A tyrosine with leucines for neighbours marks the site where a nanobody is modelled against the flagellar assembly factor FliW from Pirellulaceae. All structures and binding effects here are computed estimates that still need testing in the laboratory.

Target sequence: MRIDTQRFGTITLDQDQLFLFPGGLVGMETLRAWALLPDPDNASVAWLQSASRGDRALPLISPRAFFEGYRVQVSQRELAALHLKPGAELYVLTTIAGHSGQLTTNLRSPIVLNLNRRLGCQVITENDHPVRHPLRSLTAKPARPAAVPTSILSASQPPIRRAA

Starting nanobody: QVQLQESGGGLVQAGGSLRLSCAASGRTSSINAMGWFRQAPGKEREFVTAISTPGGRTNYADSVKGRFTISRDNAKNTAYLQMNSLKPEDTAVYYCAGGLLSYSGNIDDYDYWGQGTQVTVSS

A model of the two together, with the target as the first chain:
Amino acid sequence: MRIDTQRFGTITLDQDQLFLFPGGLVGMETLRAWALLPDPDNASVAWLQSASRGDRALPLISPRAFFEGYRVQVSQRELAALHLKPGAELYVLTTIAGHSGQLTTNLRSPIVLNLNRRLGCQVITENDHPVRHPLRSLTAKPARPAAVPTSILSASQPPIRRAA
Amino acid sequence: QVQLQESGGGLVQAGGSLRLSCAASGRTSSINAMGWFRQAPGKEREFVTAISTPGGRTNYADSVKGRFTISRDNAKNTAYLQMNSLKPEDTAVYYCAGGLLSYSGNIDDYDYWGQGTQVTVSS
């Protein structure tokens, strides 16, 4: 499919490049089809681009590349939209906000992707993570050897009954 | 669910050239960036270069700029590293790496790894 985007010009997307967000994103709940695109100038930044609205895109980082020990603790109920199966490959991304020199990333409401199913959701962590965590630089530092995303699997603890 | 296989390593004299290949198989739609890292004995694994699938954006470590060129054949799911003007300092095991989206120099952006291929540059 072809889409005219404000940021990337006209792009062509294959069906297998899309992620479906059944609940959309916070503030954009009706936009459900999104593509991940690299930033043309910053190799550590990606964009979540709406496949239906060319003027809607969110800048993202991989928080594990910037922050040692970042963990996402959520109930399996919050991950239900991801249709998890054994062996699921999960990926965690956080949005960037602010201005040059004063950038922040939202560690409280990460985006979680099921790579095998190409599904996504935005969740609110049970941990006390800040919404506006400072980013000193968009150049990530290696914190350790290549790591499997670790915090999503620990979030598979029994669901918290909200109405309890 | 992605396997990466390097080939093309070997022994070469300083000033010579080698071309490495990395073939991806399995669920290759999960790879939108491919690259190389290298590790010399007693040193940490370091970034060499990477390429993104959309648009073919490239990133090079300063130590290899102008000498190394990365490219990708999307139909074959294969990345290539052309290494020219090789120096003894380039001697290392070269690891192919694959990631979802970022072509950065950060090792933590890469989720899939090959077994490595030895490159040896003699004086």
């Amino acid at each position: 499919m072809r889409i005219d985007t404000q940021r990337f010009g006209t792009i062509t997307l294959d069906q297998d490049q899309l992620f479906l967000f059944p609940g959309g994103l916070v503030g954009m709940e009706t936009l459900r089809a999104w593509a991940l695109l690299p930033d043309p100038d910053n190799a550590s930044v990606a964009w979540l681009q709406s496949a239906s609205r060319g003027d809607r895109a969110l800048p993202l980082i991989s928080p594990r590349a910037f922050f040692e020990g970042y963990r996402v603790q959520v109930s399996q109920r919050e991950l239900a939209a991801l249709h998890l199966k054994p062996g699921a490959e999960l990926y965690v991304l956080t949005t960037i906000a602010g201005h040059s020199g004063q950038l922040t990333t939202n560690l409280r409401s990460p985006i979680v992707l099921n790579l095998n199913r190409r599904l996504g959701c935005q969740v609110i962590t049970e941990n006390d993570h800040p919404v506006r965590h400072p980013l000193r630089s968009l150049t990530a530092k290696p914190a350790r050897p290549a790591a499997v995303p670790t915090s999503i699997l620990s979030a598979s603890q029994p669901p918290i009954r909200r109405a309890a | 669910q992605v396997q990466l296989q390097e080939s093309g390593g070997g022994l070469v004299q300083a000033g010579g050239s080698l071309r490495l290949s990395c073939a991806a198989s399995g669920r290759t739609s999960s790879i939108n960036a491919m690259g190389w890292f290298r590790q010399a004995p007693g040193k940490e694994r370091e970034f060499v270069t990477a390429i993104s699938t959309p648009g073919g954006r490239t990133n090079y470590a300063d130590s290899v700029k102008g000498r190394f060129t990365i490219s990708r054949d999307n139909a074959k799911n294969t990345a290539y590293l052309q290494m020219n003007s090789l120096k003894p300092e380039d001697t290392a095991v070269y690891y192919c790496a694959g990631g979802l989206l970022s072509y950065s120099g950060n090792i933590d952006d890469y989720d899939y790894w090959g077994q490595g291929t030895q490159v040896t540059v003699s004086s």

Numbering runs sequentially along each chain, and every substitution is in the binder. That tyrosine is target Y91, against which the binder's CDR3 loop rests. Each mutant is built on the best design so far, initially the starting nanobody.

## Mutant 1

Problem: Is predicted binding preserved, improved or reduced by P54Q, N59R and Y112H?

Solution: Reduced. In CDR2, P54 rests on target P38 and N59 grazes target A43, while Y112 in CDR3 hydrogen-bonds to target E89. The mutant has no reliable pose, and the three effects cannot be separated.

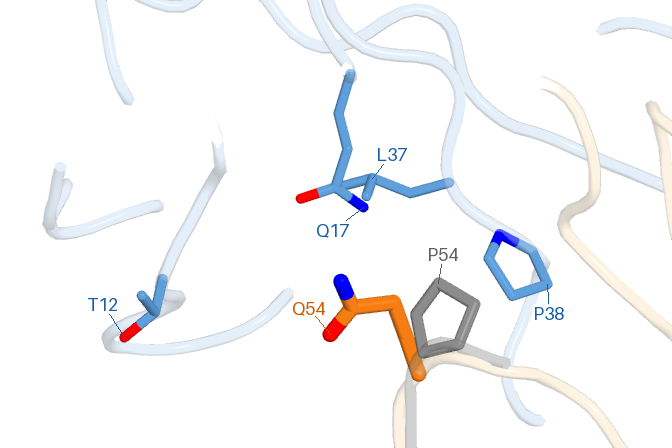
P54Q near target Q17 and P38, with the old side chain gray, the new orange and target residues blue. Only one of the repeated predictions is pictured each time, with dashes for its possible hydrogen bonds; the text counts only contacts that most of the models share.

## Mutant 2

Problem: True or false: Y103F, S104L and D109G together would outperform the best design so far.

Solution: False, they are predicted to underperform. These CDR3 positions meet the target's D39 backbone, A43 backbone and, faintly, S62, respectively. The mutant drops a hydroxyl at 103, adds bulk at 104 and loses a charge at 109, and its placement is uncertain.

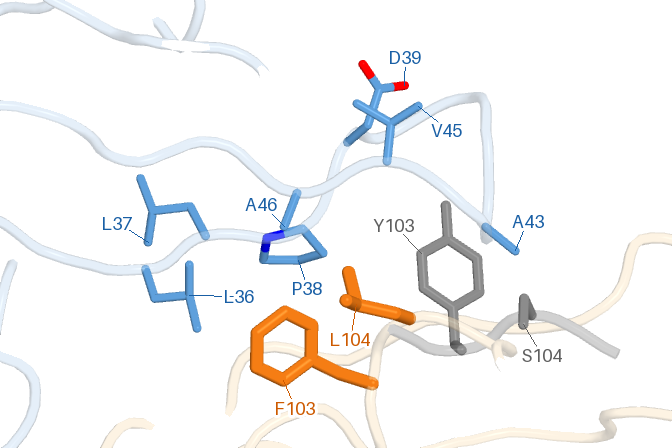
Y103F and S104L near target P38, D39 and A43.

## Mutant 3

Problem: Is Y110W expected to bind worse?

Solution: Yes, worse. Y110 in CDR3 has no steady target contact, yet tryptophan leaves the pose unresolved. The contacts do not explain this.

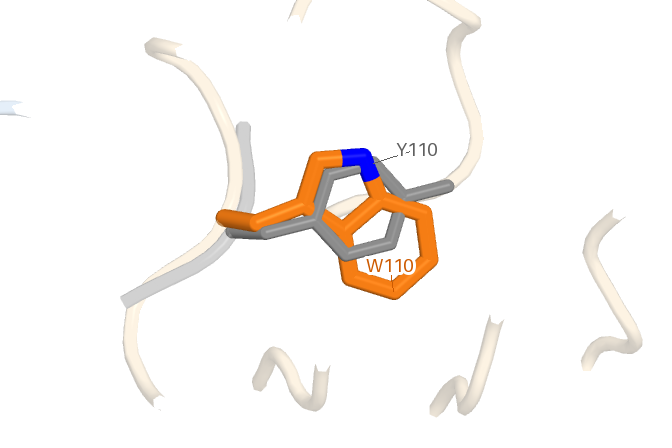
Y110W laid onto the earlier pose, with no target residue close enough to draw.

## Mutant 4

Problem: For predicted binding, is L100S an upgrade or a downgrade?

Solution: A downgrade. L100 in CDR3 nestles against target L36, Y91 and L115. Small, polar serine probably cannot cover this greasy patch, and no dependable pose emerges.

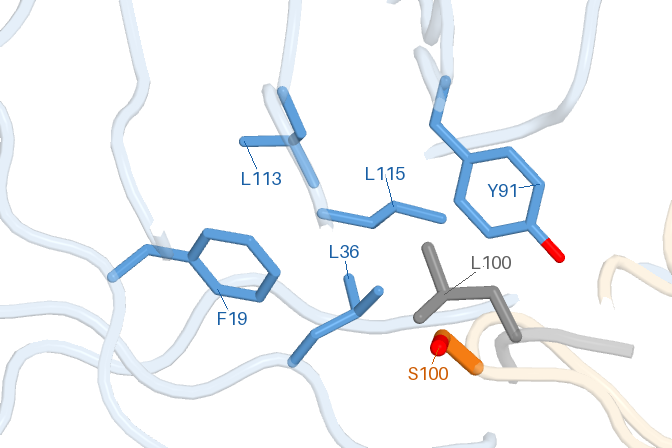
L100S near target L36, Y91 and L115.

## Mutant 5

Problem: What does N106D do to predicted affinity?

Solution: Reduces it. N106 in CDR3 hydrogen-bonds to the backbone of target A65 and K141. Aspartate has similar reach but cannot donate a side-chain hydrogen bond, which may be why its pose is doubtful.

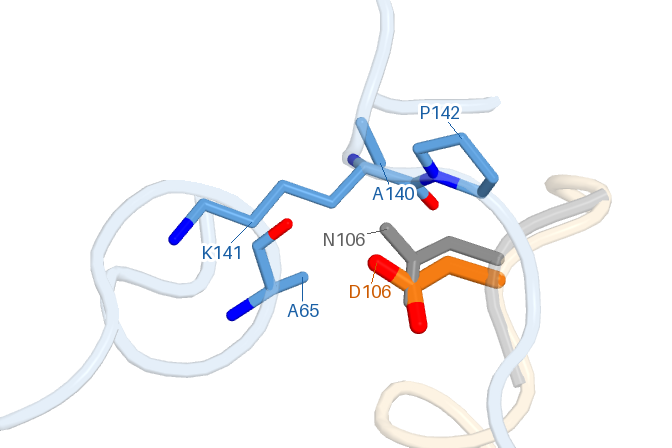
N106D near target A65 and K141.

## Mutant 6

Problem: Does R57S preserve, improve or reduce modelled binding?

Solution: It improves it. R57 in CDR2 leans on target P40. Serine keeps that contact and adds a hydrogen bond to the P40 backbone, so a long, charged side chain seems unnecessary here. R57S is carried forward.

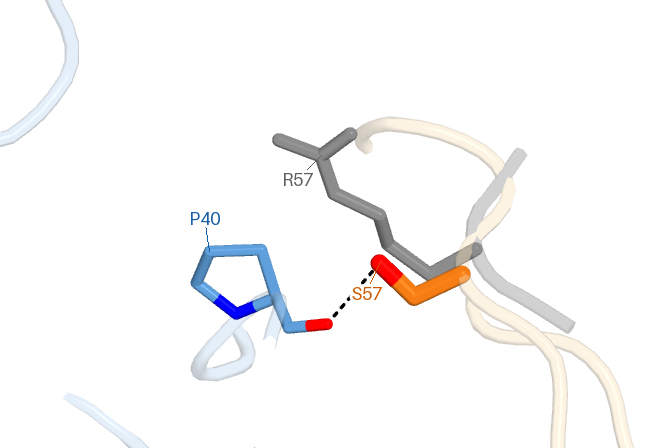
R57S beside target P40.

## Mutant 7

Problem: True or false: N106D, Y110S and D111N would beat the best design so far.

Solution: False, they are predicted to fall far behind, with no trustworthy pose. N106D has already lost alone, and Y110 has no steady contact. D111 in CDR3 hydrogen-bonds to target Y91 and forms a salt bridge with target R64, which neutral asparagine cannot replace. Each substitution's share is unknown.

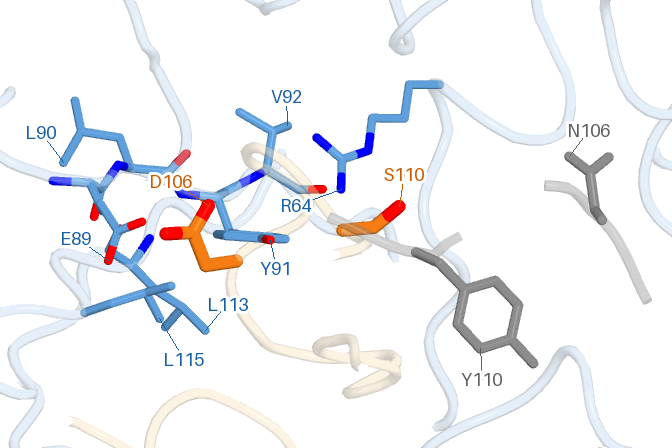
N106D and Y110S laid onto the earlier pose, near target R64, E89 and Y91.

## Mutant 8

Problem: Is the mutant with R27Q, S30N and L101D predicted to bind worse?

Solution: Yes, far worse, and it cannot be placed with confidence. In CDR1, R27 pairs with target E89 and S30 brushes target L115. L101 in CDR3 lies against target L36, A46 and L93. Losing a salt bridge and pushing a charge into that nonpolar patch could both hurt.

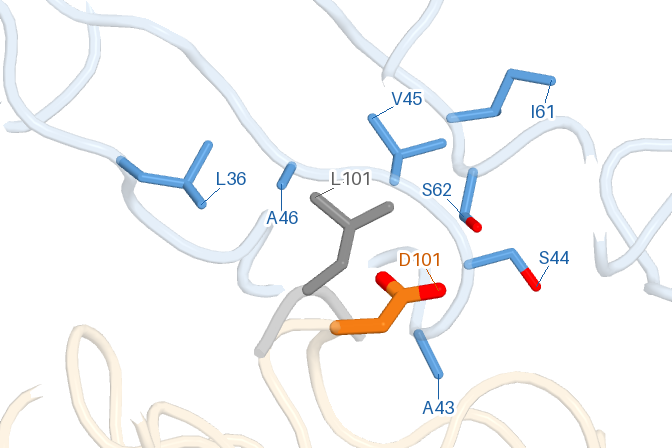
L101D laid onto the earlier pose, near target L36 and A46.

## Mutant 9

Problem: Is S102F a predicted upgrade or downgrade?

Solution: A large upgrade. S102 in CDR3 touches target S44 and hydrogen-bonds to the target's A43 backbone. Phenylalanine gives up that bond but reaches target V45, A46, I61, S62, Y91 and L93, apparently filling a hydrophobic pocket that serine leaves open. S102F is carried forward.

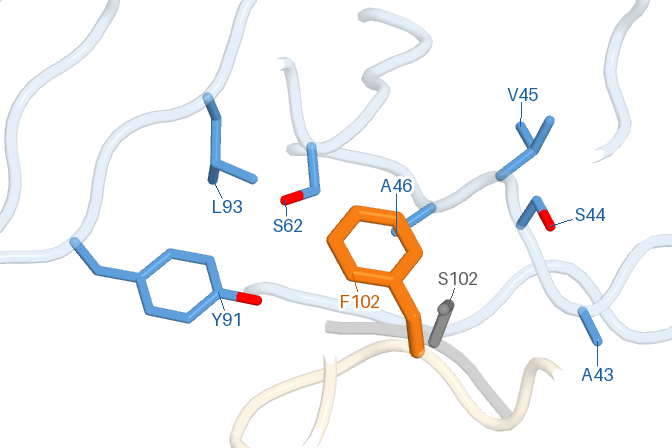
S102F among target V45, A46, Y91 and L93.

## Mutant 10

Problem: What is Y103I expected to do to affinity?

Solution: Reduce it sharply. Y103 lies along the target from P38 to A43, hydrogen-bonding to the D39 and P40 backbone. Isoleucine keeps only the A43 contacts, and binder S57 also loses target P40. A flat ring may suit this loop better than a branched chain.

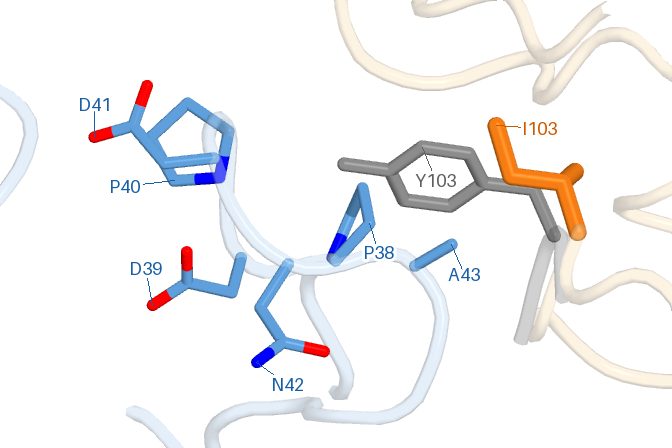
Y103I along target P38 to A43.

## Mutant 11

Problem: Is computed binding preserved, improved or reduced by S104L alone?

Solution: Greatly reduced, with no convincing pose. S104 sits against target A43 and S44, pairing backbone to backbone with A43. Leucine could in principle make the same bond, so its bulk is the likelier problem.

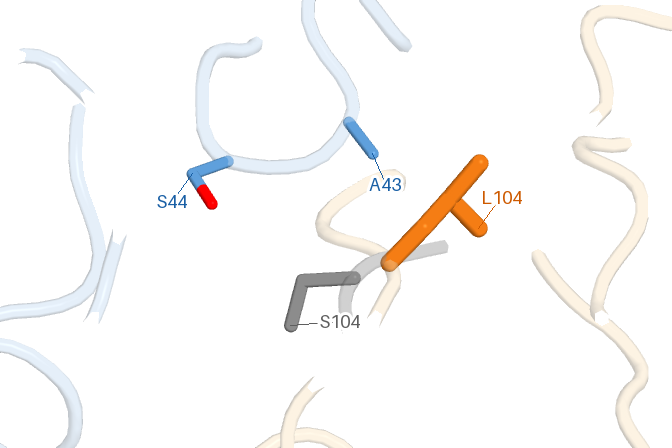
S104L laid onto the earlier pose, beside target A43 and S44.

## Mutant 12

Problem: True or false: L101R would outperform the best design so far.

Solution: False, it is predicted to do far worse. Leucine contacts target L36, L37, P38, A46 and L93. With arginine the binder adopts a different pose, and this residue meets target A43, S44, L138 and K141 instead. The original patch probably cannot accommodate a charge.

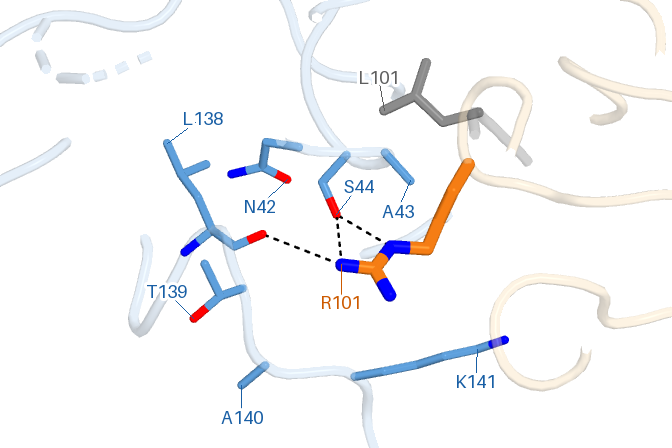
L101R near target S44, L138 and K141, with the old binder laid onto the new pose.

## Mutant 13

Problem: Do L100H, D109Q and D111L make modelled binding worse?

Solution: Yes, worse. H100 still touches target Y91 and L115 but loses target L36, while Q109 gains a hydrogen bond to target S62. L111 forfeits the salt bridge to target R64, and binder R27 loses its own to target E89. These losses plausibly outweigh the gains.

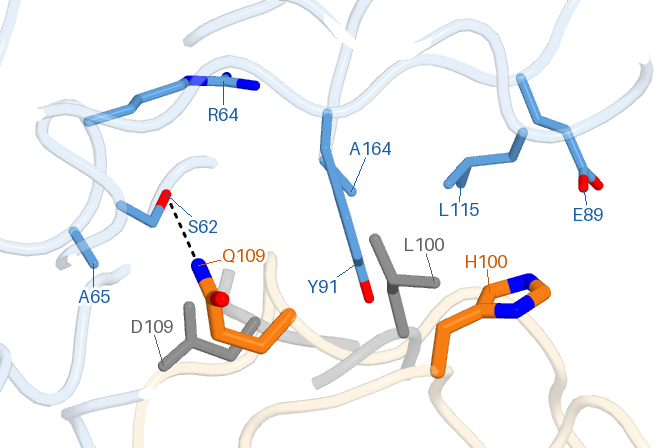
L100H and D109Q near target S62, Y91 and L115.

## Mutant 14

Problem: Are P54R, G55F and D108R together a predicted upgrade or downgrade?

Solution: An upgrade. In CDR2, R54 trades contact with target P38 for hydrogen bonds to target Q17 and the T12 backbone. F55 covers target F8, P38 and P40, where glycine had no steady contact. In CDR3, position 108 switches its salt bridge from target R144 to target E68 and packs against target R64. Any of these could help, and all three are carried forward.

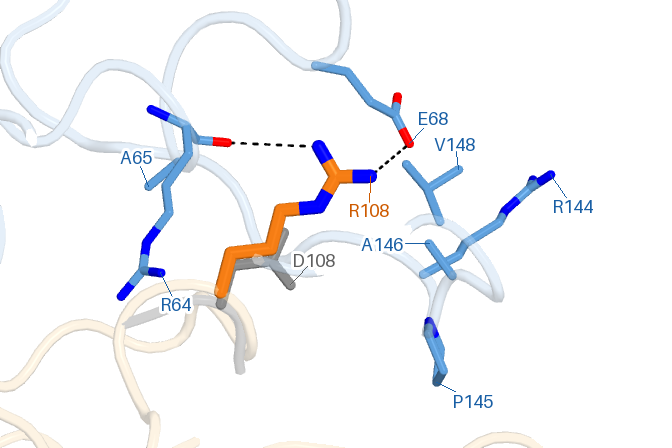
D108R near target R64, E68 and R144.

## Mutant 15

Problem: What do L101V, Y103H and N106E do to predicted affinity?

Solution: They leave it about the same. V101 keeps leucine's contacts except target L93. H103 retains only target A43, as isoleucine did, and E106 exchanges hydrogen bonds for packing against target A140 and P142. The contacts do not explain why these losses are tolerated. The mutant is not kept.

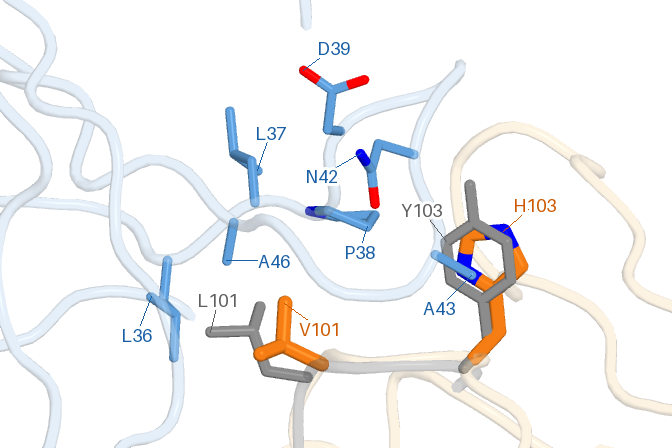
L101V and Y103H near target L36, P38 and A43.

## Mutant 16

Problem: Is predicted binding preserved, improved or reduced by F55G, G99A and G105A?

Solution: Greatly reduced. Glycine at 55 abandons target F8, P38 and P40. The CDR3 alanines add no contacts of their own, with 105 still just brushing target P142. The lost ring is a likely cause, though replacing two flexible glycines could also strain the loop.

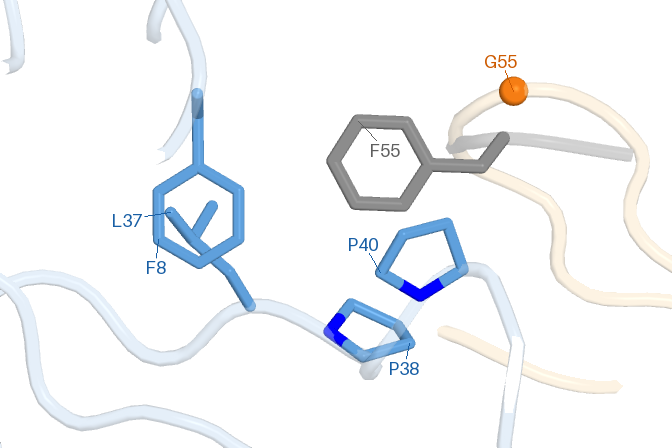
F55G near target F8, P38 and P40.

## Mutant 17

Problem: True or false: L100I would outdo the best design so far.

Solution: False, the two are predicted to tie. Both side chains rest on target Y91 and L115, suggesting that either aliphatic shape serves. Leucine stays.

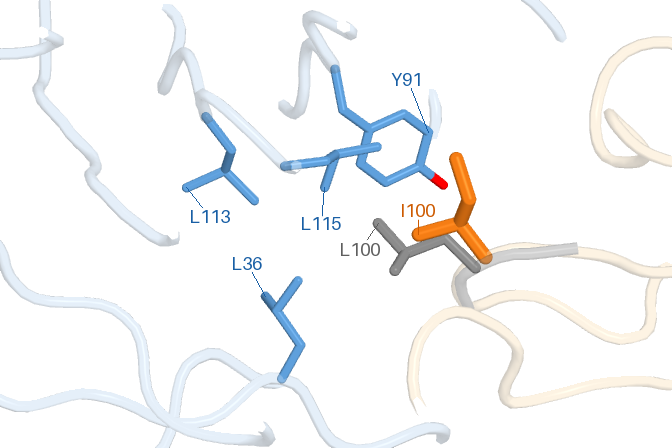
L100I near target Y91 and L115.

## Mutant 18

Problem: Is the mutant with S29D, S57R and R108D expected to bind worse?

Solution: Yes, far worse. In CDR1, position 29 goes from grazing target D16 to a salt bridge with target R118. D108 swaps target E68 back for target R144. R57 keeps the bond to the target's P40 backbone, so that bond alone may not explain serine's earlier advantage. The contacts single out no culprit.

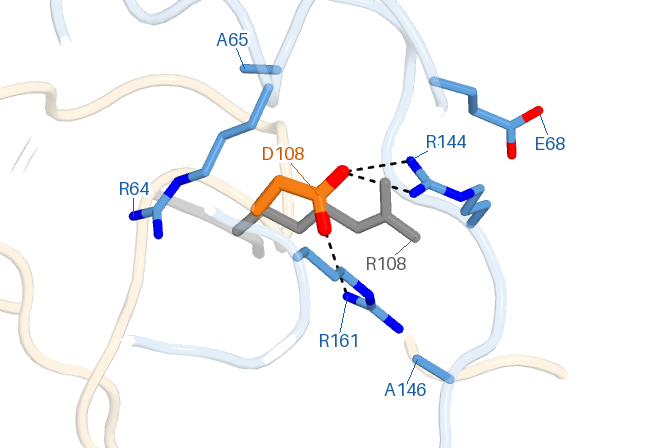
R108D near target R64, E68 and R144.

## The overall best design

Mutant 14 carries P54R, G55F, R57S, S102F and D108R. It has a confidently modelled interface and is predicted to bind far better than the starting nanobody.

Final sequence: QVQLQESGGGLVQAGGSLRLSCAASGRTSSINAMGWFRQAPGKEREFVTAISTRFGSTNYADSVKGRFTISRDNAKNTAYLQMNSLKPEDTAVYYCAGGLLFYSGNIRDYDYWGQGTQVTVSS

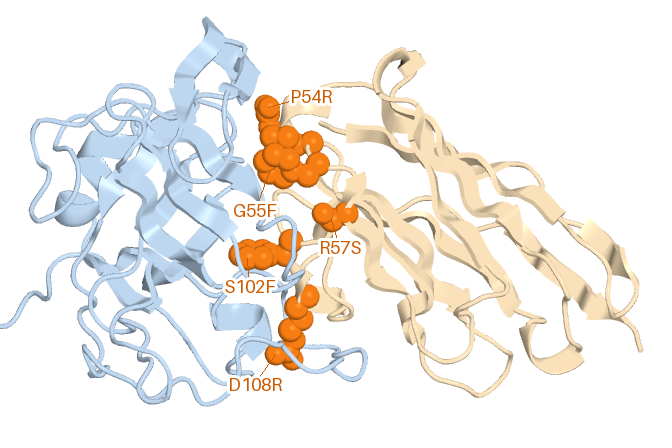
The final complex, with the target pale blue, the binder pale orange and side chains that differ from the start as orange spheres.

## What FliW wants from a binder

The predictions favor a hydrophobic CDR3 core: leucine or isoleucine at 100 against target Y91 and L115, an aliphatic residue at 101 against target L36 and A46, and phenylalanine at 102 reaching target V45, I61 and L93. Along the target loop from D39 to S44, they favor a ring at 103, a small residue at 104 and serine at 57.

Around this core, the best model pairs binder R27, R108 and D111 with target E89, E68 and R64, respectively. Binder N106 and R54 supply hydrogen bonds, and F55 covers target F8, P38 and P40. Support for these positions comes mostly from combined substitutions, so it is less certain.

The predictions argue against serine at 100, charge at 101, isoleucine at 103, bulk at 104, aspartate at 106 and tryptophan at 110.